# A nanobody against Curtobacterium ferrous iron transport protein A

An aspartate near the end of an alanine-rich helix is the landmark of this site on ferrous iron transport protein A from Curtobacterium. The binder is a 124-residue nanobody (VHH). All structures and binding effects here are model predictions, and experiments might show something different.

Target sequence: MTDPDLPTTGPSQAALARARALAALDGAELGDRLVVRAHDGDGARDALGELTDRTADTVTIATRRGPVTVRRSDVVAAKPVPPPPPRRARRSEVEPSS

Starting nanobody: QVQLQESGGGLVQAGGSLRLSCATSTHTLSLSALAWFRQAPGKEREFVAVLGFKSGSTDYANSVKNRFTISRDNAKNTVYLQMNSLKPEDTAVYYCAAFTVIRSGGGFEVSDNWGQGTQVTVSS

Computed backbone of the complex, before any changes:
Amino acid sequence: MTDPDLPTTGPSQAALARARALAALDGAELGDRLVVRAHDGDGARDALGELTDRTADTVTIATRRGPVTVRRSDVVAAKPVPPPPPRRARRSEVEPSS
Amino acid sequence: QVQLQESGGGLVQAGGSLRLSCATSTHTLSLSALAWFRQAPGKEREFVAVLGFKSGSTDYANSVKNRFTISRDNAKNTVYLQMNSLKPEDTAVYYCAAFTVIRSGGGFEVSDNWGQGTQVTVSS
């Protein structure tokens, strides 16, 4: 009866994940590397790189294709990423570990 | 380990106000964020409000916008939830949750700690 594999009485998983992401963005230091997933039209986009700026409403990630500014209201998830491998950090085909 | 102590709940008539407090065992500037969640009987715990400590950013659930305000007093290591224009549907146990970035090597993780909750009951 009391099955622990999937509790249904806790916070919405999406809301908690978003709160954790916003906390990560607020608690990260400039220069930290992370991936930020944010809503982009009907889908979502990842910004991978170093955190270079933040305001009350936004964060800015320096990606290899240039800076990307993301509104906090659009953030779905965020997590740290390891530094890229030497020489070959041209595409984000490498999956960051959590 | 951050310890949290909620207070300020109680019984209030619709249209009234309450201020909840979440006292932390550490300086609030050591936290990344603090959020309020609430849970009504038979429902899932839902997001209410969040405050980011470095940015000063806030966000609110649509159901509480313009009625609730999250704020802090760093001298007292306390975050508040001012609840105005209360409605019976605001009746719930309110929880604070503190989020901390834990840094190691070239990365970080987010740890969360929860209080025990404080009951708010809004009568019509």

Numbering is sequential along each chain, with no antibody scheme applied. Substitutions are always in the binder, and each trial is compared with the parent, the best design up to that point.

## The D26 contact and the CDR3 face

Trial 1 makes F53E and S55I in CDR2 and R103K in CDR3, and predicted binding deteriorates versus the parent. Binder positions 53 and 55 lose their hydrogen bonds to target D26, while K103 keeps the salt bridge to target D32 and adds another to E29. The CDR2 losses are the likelier cause, since isoleucine lacks serine's hydroxyl and glutamate brings negative charge toward an aspartate.

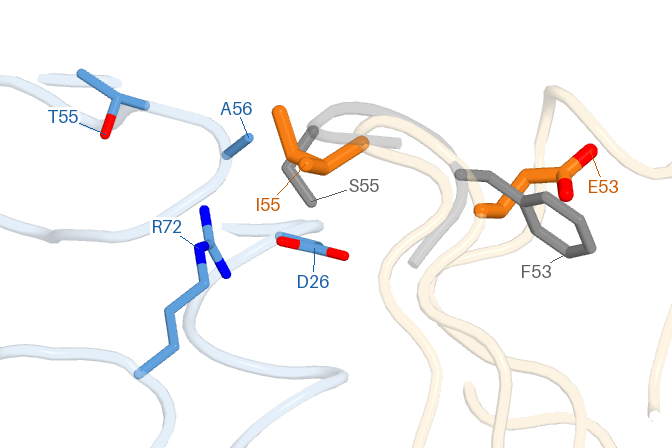
S55I and F53E near target D26, T55, A56 and R72, with old side chains gray, new ones orange and target residues blue. In every panel, a dashed line is a polar contact in that particular model; the text follows the consensus of the predictions, so the two can differ.

In trial 2, S55N and D59E in CDR2 with F108I in CDR3 appear to compromise modelled binding. N55 only grazes target D26, though E59 preserves the salt bridge to target R18. The F108 ring spans target A24, A28, D32 and P80, whereas the smaller isoleucine packs only against P80. Either loss could be responsible.

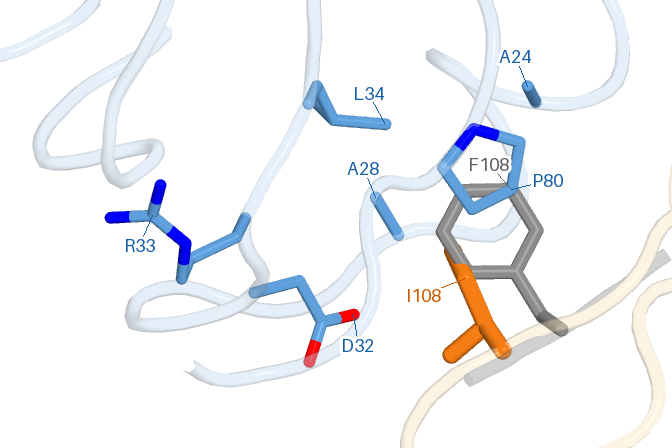
F108I beside target A24, A28, D32 and P80.

With G52S in CDR2 and G106I and V110P in CDR3 (trial 3), predicted association is strongly disfavored relative to the parent. The model cannot place the binder reliably, so contacts offer no explanation. Proline may distort the backbone where V110 rests on target R20 and A24, and replacing glycines can also restrict a loop.

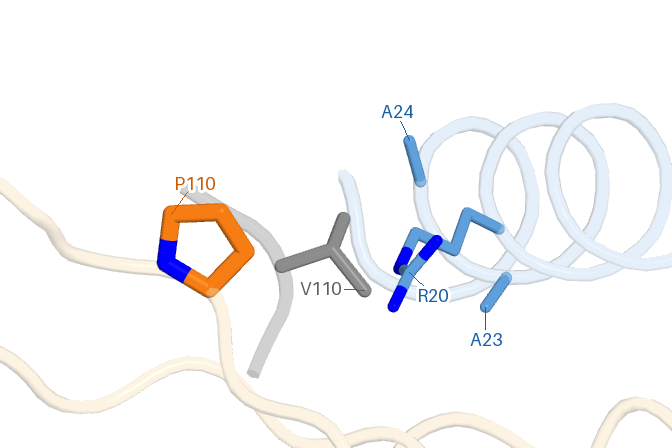
V110P laid onto the parent's pose, near target R20, A23 and A24.

The S55T, V101L, D112E form (trial 4) is predicted to grip the target more tightly. In CDR2, threonine retains serine's hydrogen bonding to target D26 and adds packing against target D26, R54 and T55, plausibly through its methyl group. In CDR3, L101 still lies on target G27 and E112 still pairs with target R20. Binder S32 also gains hydrogen bonds to the target backbone at A23 and G27. All three substitutions carry forward.

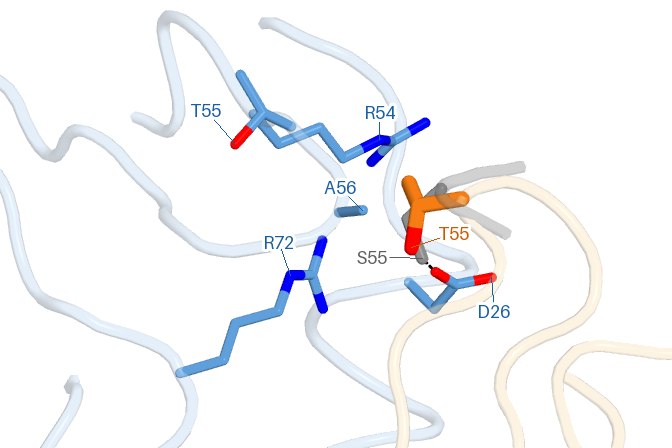
S55T beside target D26, R54 and T55.

## Packing along the helix

Trial 5 pairs S32Y in CDR1 with F108I, and computed binding falls sharply. Tyrosine rests on target G27 but gives up serine's hydrogen bonds to the helix backbone. I108 again holds only target P80, losing A24, A28, D32 and L34. Both sites may contribute.

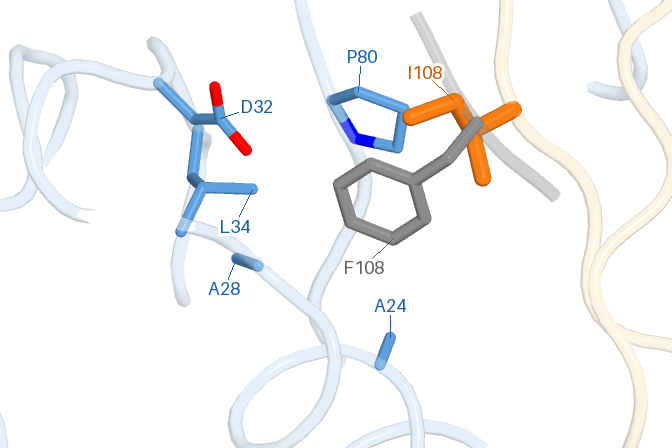
F108I among target A24, A28, D32, L34 and P80.

In trial 6, the CDR3 substitutions L101V and V110I appear neutral in the model. Valine covers target G27 as leucine does, while I110 keeps the contacts with target R20 and A24 and extends to A23. This hints that V101L mattered little in trial 4. The parent stays.

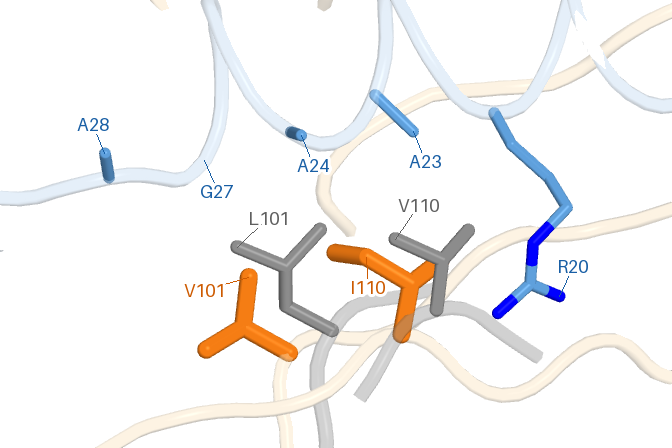
V110I and L101V along target R20, A23, A24 and G27.

## The charged flanks

For the binder carrying S57L and D59Y in CDR2 with F108I (trial 7), computed association is heavily disfavored. Leucine cannot reproduce the S57 hydrogen bond to target R72, and uncharged Y59 exchanges the salt bridge with target R18 for packing on R72. I108 once more retreats to target P80, so polar and nonpolar losses are confounded.

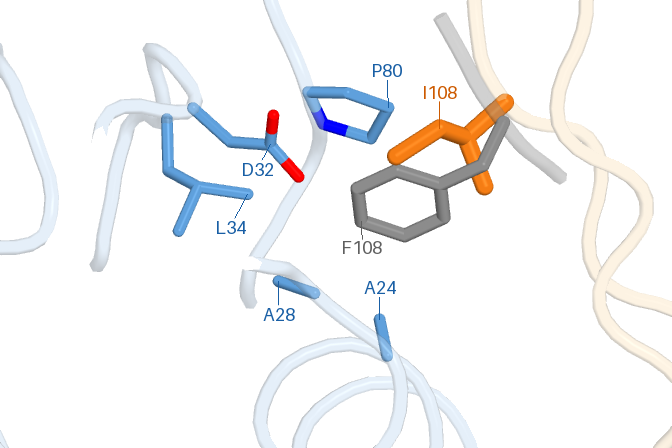
F108I facing target A24, A28, D32, L34 and P80.

The A33L, G52Y, R103K form (trial 8) is expected to grip far less tightly. L33 in CDR1 and Y52 in CDR2 both gain packing on target L22, and K103 pairs with target E29 and D32. Meanwhile, the binder framework loses contacts with target P11, R18 and A19. The two enlarged side chains may together push the binder out of position.

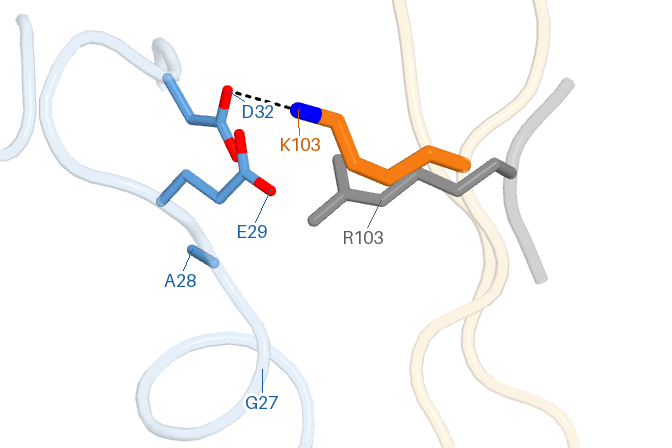
R103K near target E29 and D32.

Trial 9 combines T58V and D59E in CDR2 with F108L, and predicted binding deteriorates. Binder position 58 has little contact either way, and E59 still pairs with target R18. L108 keeps target D32 and P80 but releases A24, A28 and L34, suggesting that leucine cannot cover the same surface as a flat ring.

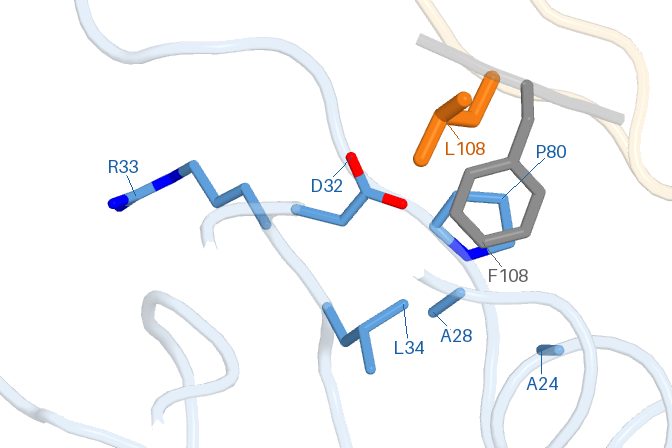
F108L beside target A24, A28, D32, L34 and P80.

In trial 10, L51Y and S57D in CDR2 with R103G appear to compromise modelled binding severely. D57 forms a salt bridge with target R72 but sits near target D26, where repulsion may outweigh that gain. Y51 makes no lasting contact, and G103 loses arginine's hold on target E29 and D32.

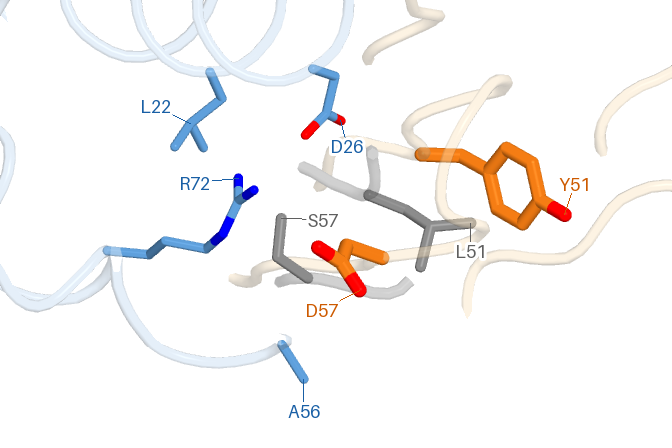
S57D and L51Y near target L22, D26, A56 and R72.

## The end of the helix

With S32K in CDR1 and K54S and S57V in CDR2 (trial 11), predicted association is on par with the parent, which stays. K32 loses the hydrogen bonds to target A23 and G27, and V57 keeps only packing on target R72. S54 adds a hydrogen bond to the target D26 backbone and removes a positive charge near target R54. Gains and losses may cancel.

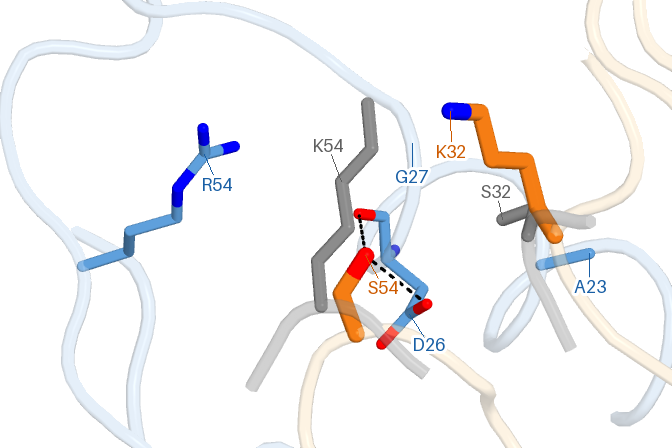
S32K and K54S near target A23, D26, G27 and R54.

The S30G, K54R form (trial 12) is computed to grip more tightly. Binder position 30, in CDR1, has no steady contact before or after. The new arginine hydrogen-bonds to the target D26 backbone and packs against target D26 and R54, despite the latter's like charge. Its guanidinium group suits both roles, making it the likelier contributor. Both substitutions carry forward.

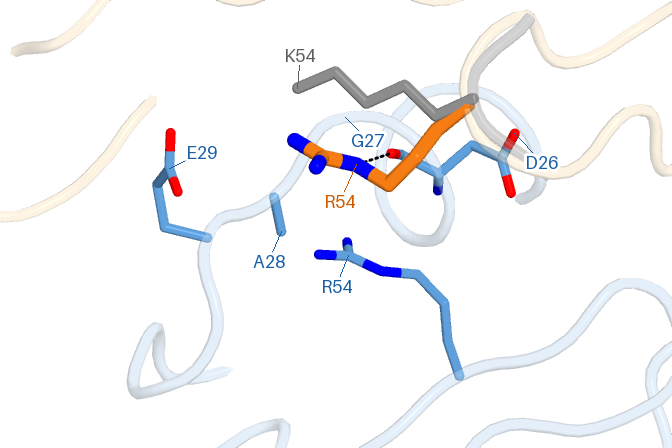
K54R beside target D26, G27 and R54.

Trial 13 makes L101F and V110A in CDR3, and predicted binding deteriorates steeply. F101 leaves target G27 for A23, A24 and P80, while A110 loses contact with target R20 and A24. Binder S32 also loses its hydrogen bonds to the helix. The bulky ring may be rearranging this part of the interface.

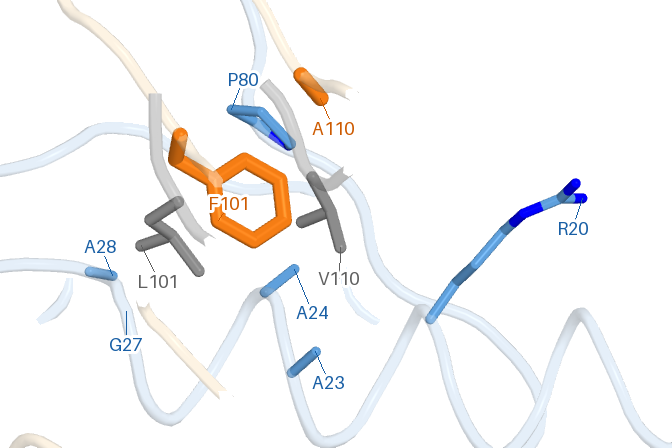
L101F and V110A near target R20, A23, A24, G27 and P80.

In trial 14, T55Q and T58M in CDR2 with V110D appear to leave modelled binding unchanged, and the parent stays. Q55 loses the side-chain hydrogen bond to target D26 but keeps the backbone one, unlike I55 and N55 earlier. M58 makes no steady contact, and D110 scarcely reaches target R20. Packing at binder position 110 therefore seems dispensable, perhaps offset here by new framework contacts with target G10, S12 and A15.

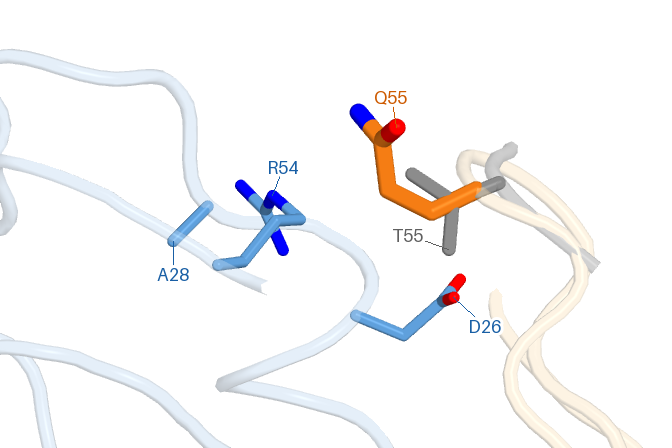
T55Q near target D26, A28 and R54, with the parent laid onto the new pose.

For the binder carrying T28L in CDR1, G52L and R103T (trial 15), predicted association is favored over the parent. L52 packs against target L22, D26 and R72, where glycine has no side chain to offer. Leucine may fit this gap better than the serine or tyrosine tried earlier. L28 has no steady contact, and T103 gives up the salt bridge to target D32, which thus seems expendable. All three substitutions carry forward.

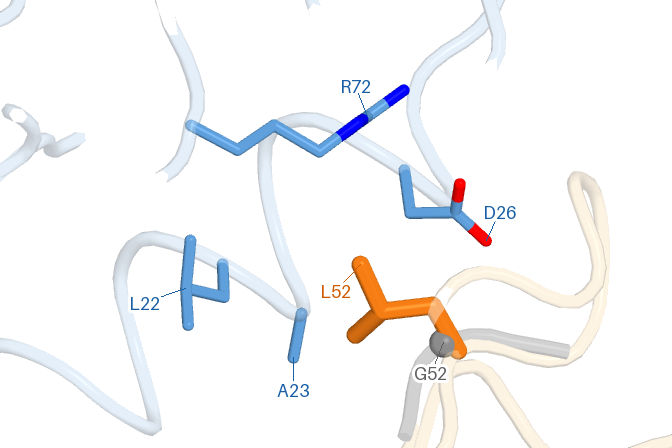
G52L among target L22, A23, D26 and R72.

## The CDR2 tip and the P80 patch

The F53Y, F108S form (trial 16) is predicted to grip less tightly. Y53 preserves the backbone hydrogen bond to target D26, but S108 keeps only target P80, losing A24, A28 and D32. Removing the ring is the more likely cause.

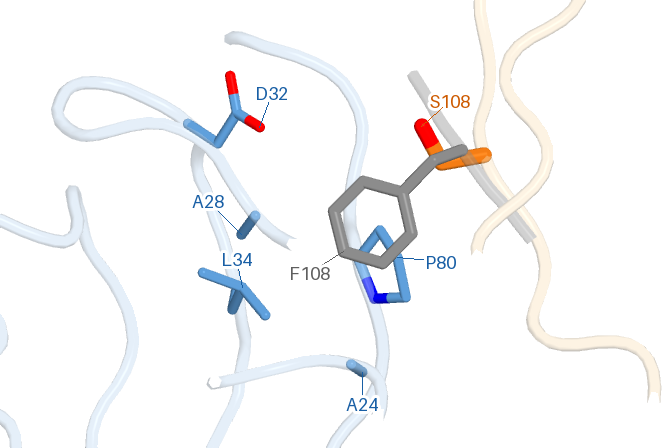
F108S beside target A24, A28, D32 and P80.

Trial 17 combines S32Y, F53P and V110N, and computed binding deteriorates drastically. No reliable pose emerges, so any explanation is tentative. Proline lacks the backbone NH that binder F53 can donate to target D26, and tyrosine may be too bulky against target A23.

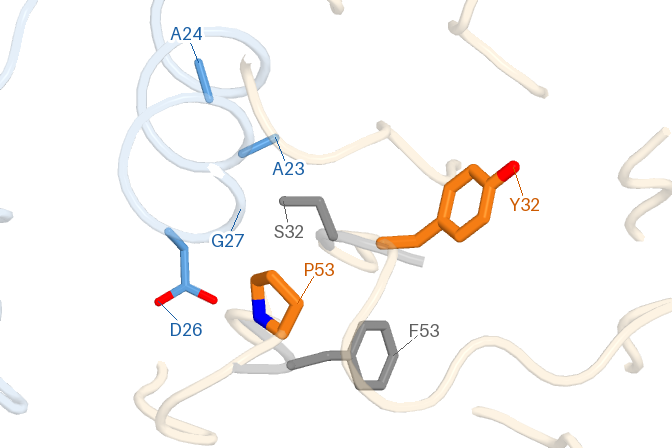
S32Y and F53P laid onto the parent's pose, near target A23, D26 and G27.

In trial 18, R54M in CDR2 with L101Y and G106A in CDR3 appears to weaken modelled binding greatly. Methionine still contacts target D26 but loses the parent arginine's salt bridge to target E29 and its hydrogen bonds to the backbone of D26 and G27. Y101 gains a hydrogen bond to target D32, but binder F108 loses target A28, possibly through crowding. A106 stays peripheral.

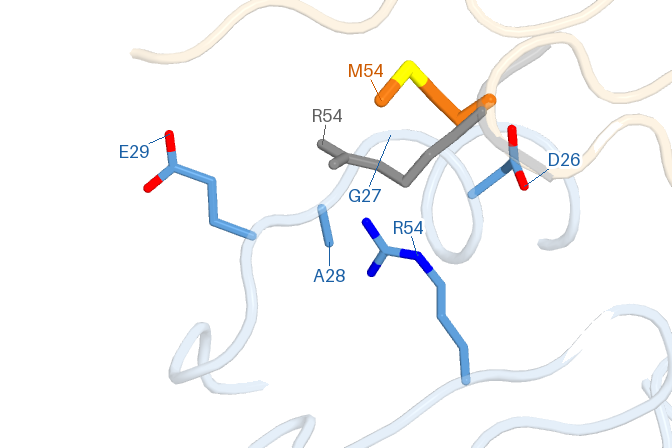
R54M near target D26, G27, E29 and R54.

## The whole interface

The best design comes from trial 15 and carries T28L, S30G, G52L, K54R, S55T, V101L, R103T and D112E. It has a confidently modelled interface and is predicted to bind far better than the starting nanobody.

Final sequence: QVQLQESGGGLVQAGGSLRLSCATSTHLLGLSALAWFRQAPGKEREFVAVLLFRTGSTDYANSVKNRFTISRDNAKNTVYLQMNSLKPEDTAVYYCAAFTLITSGGGFEVSENWGQGTQVTVSS

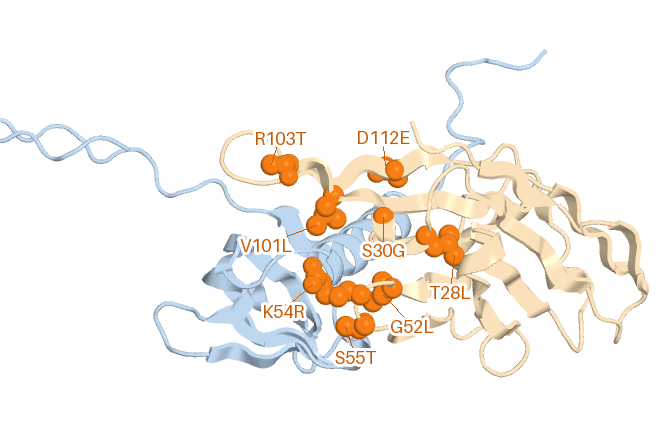
The final complex, with the target pale blue, the binder pale orange and side chains that differ from the start as orange spheres.

Since no substitution is tested alone, these preferences are inferences. The predictions favor a CDR2 whose backbone at positions 53 to 55 hydrogen-bonds to target D26. It is best supported by leucine at binder position 52, a hydrogen-bonding side chain such as arginine at 54, and threonine at 55. In CDR3, they favor phenylalanine at 108, where every replacement accompanies weaker predicted binding, and a medium aliphatic residue at 101.

The favored designs also keep binder D59 and an acid at 112 opposite target R18 and R20. Binder F37 and F99 rest on the helix and the R45 backbone pairs with target G10 and S12, although these three positions are never varied. Binder position 110 accepts isoleucine or aspartate, and 103 needs no charge.

The predictions argue against acids near target D26, proline at binder position 53 or 110, and aromatic rings at binder positions 32, 52 and 101.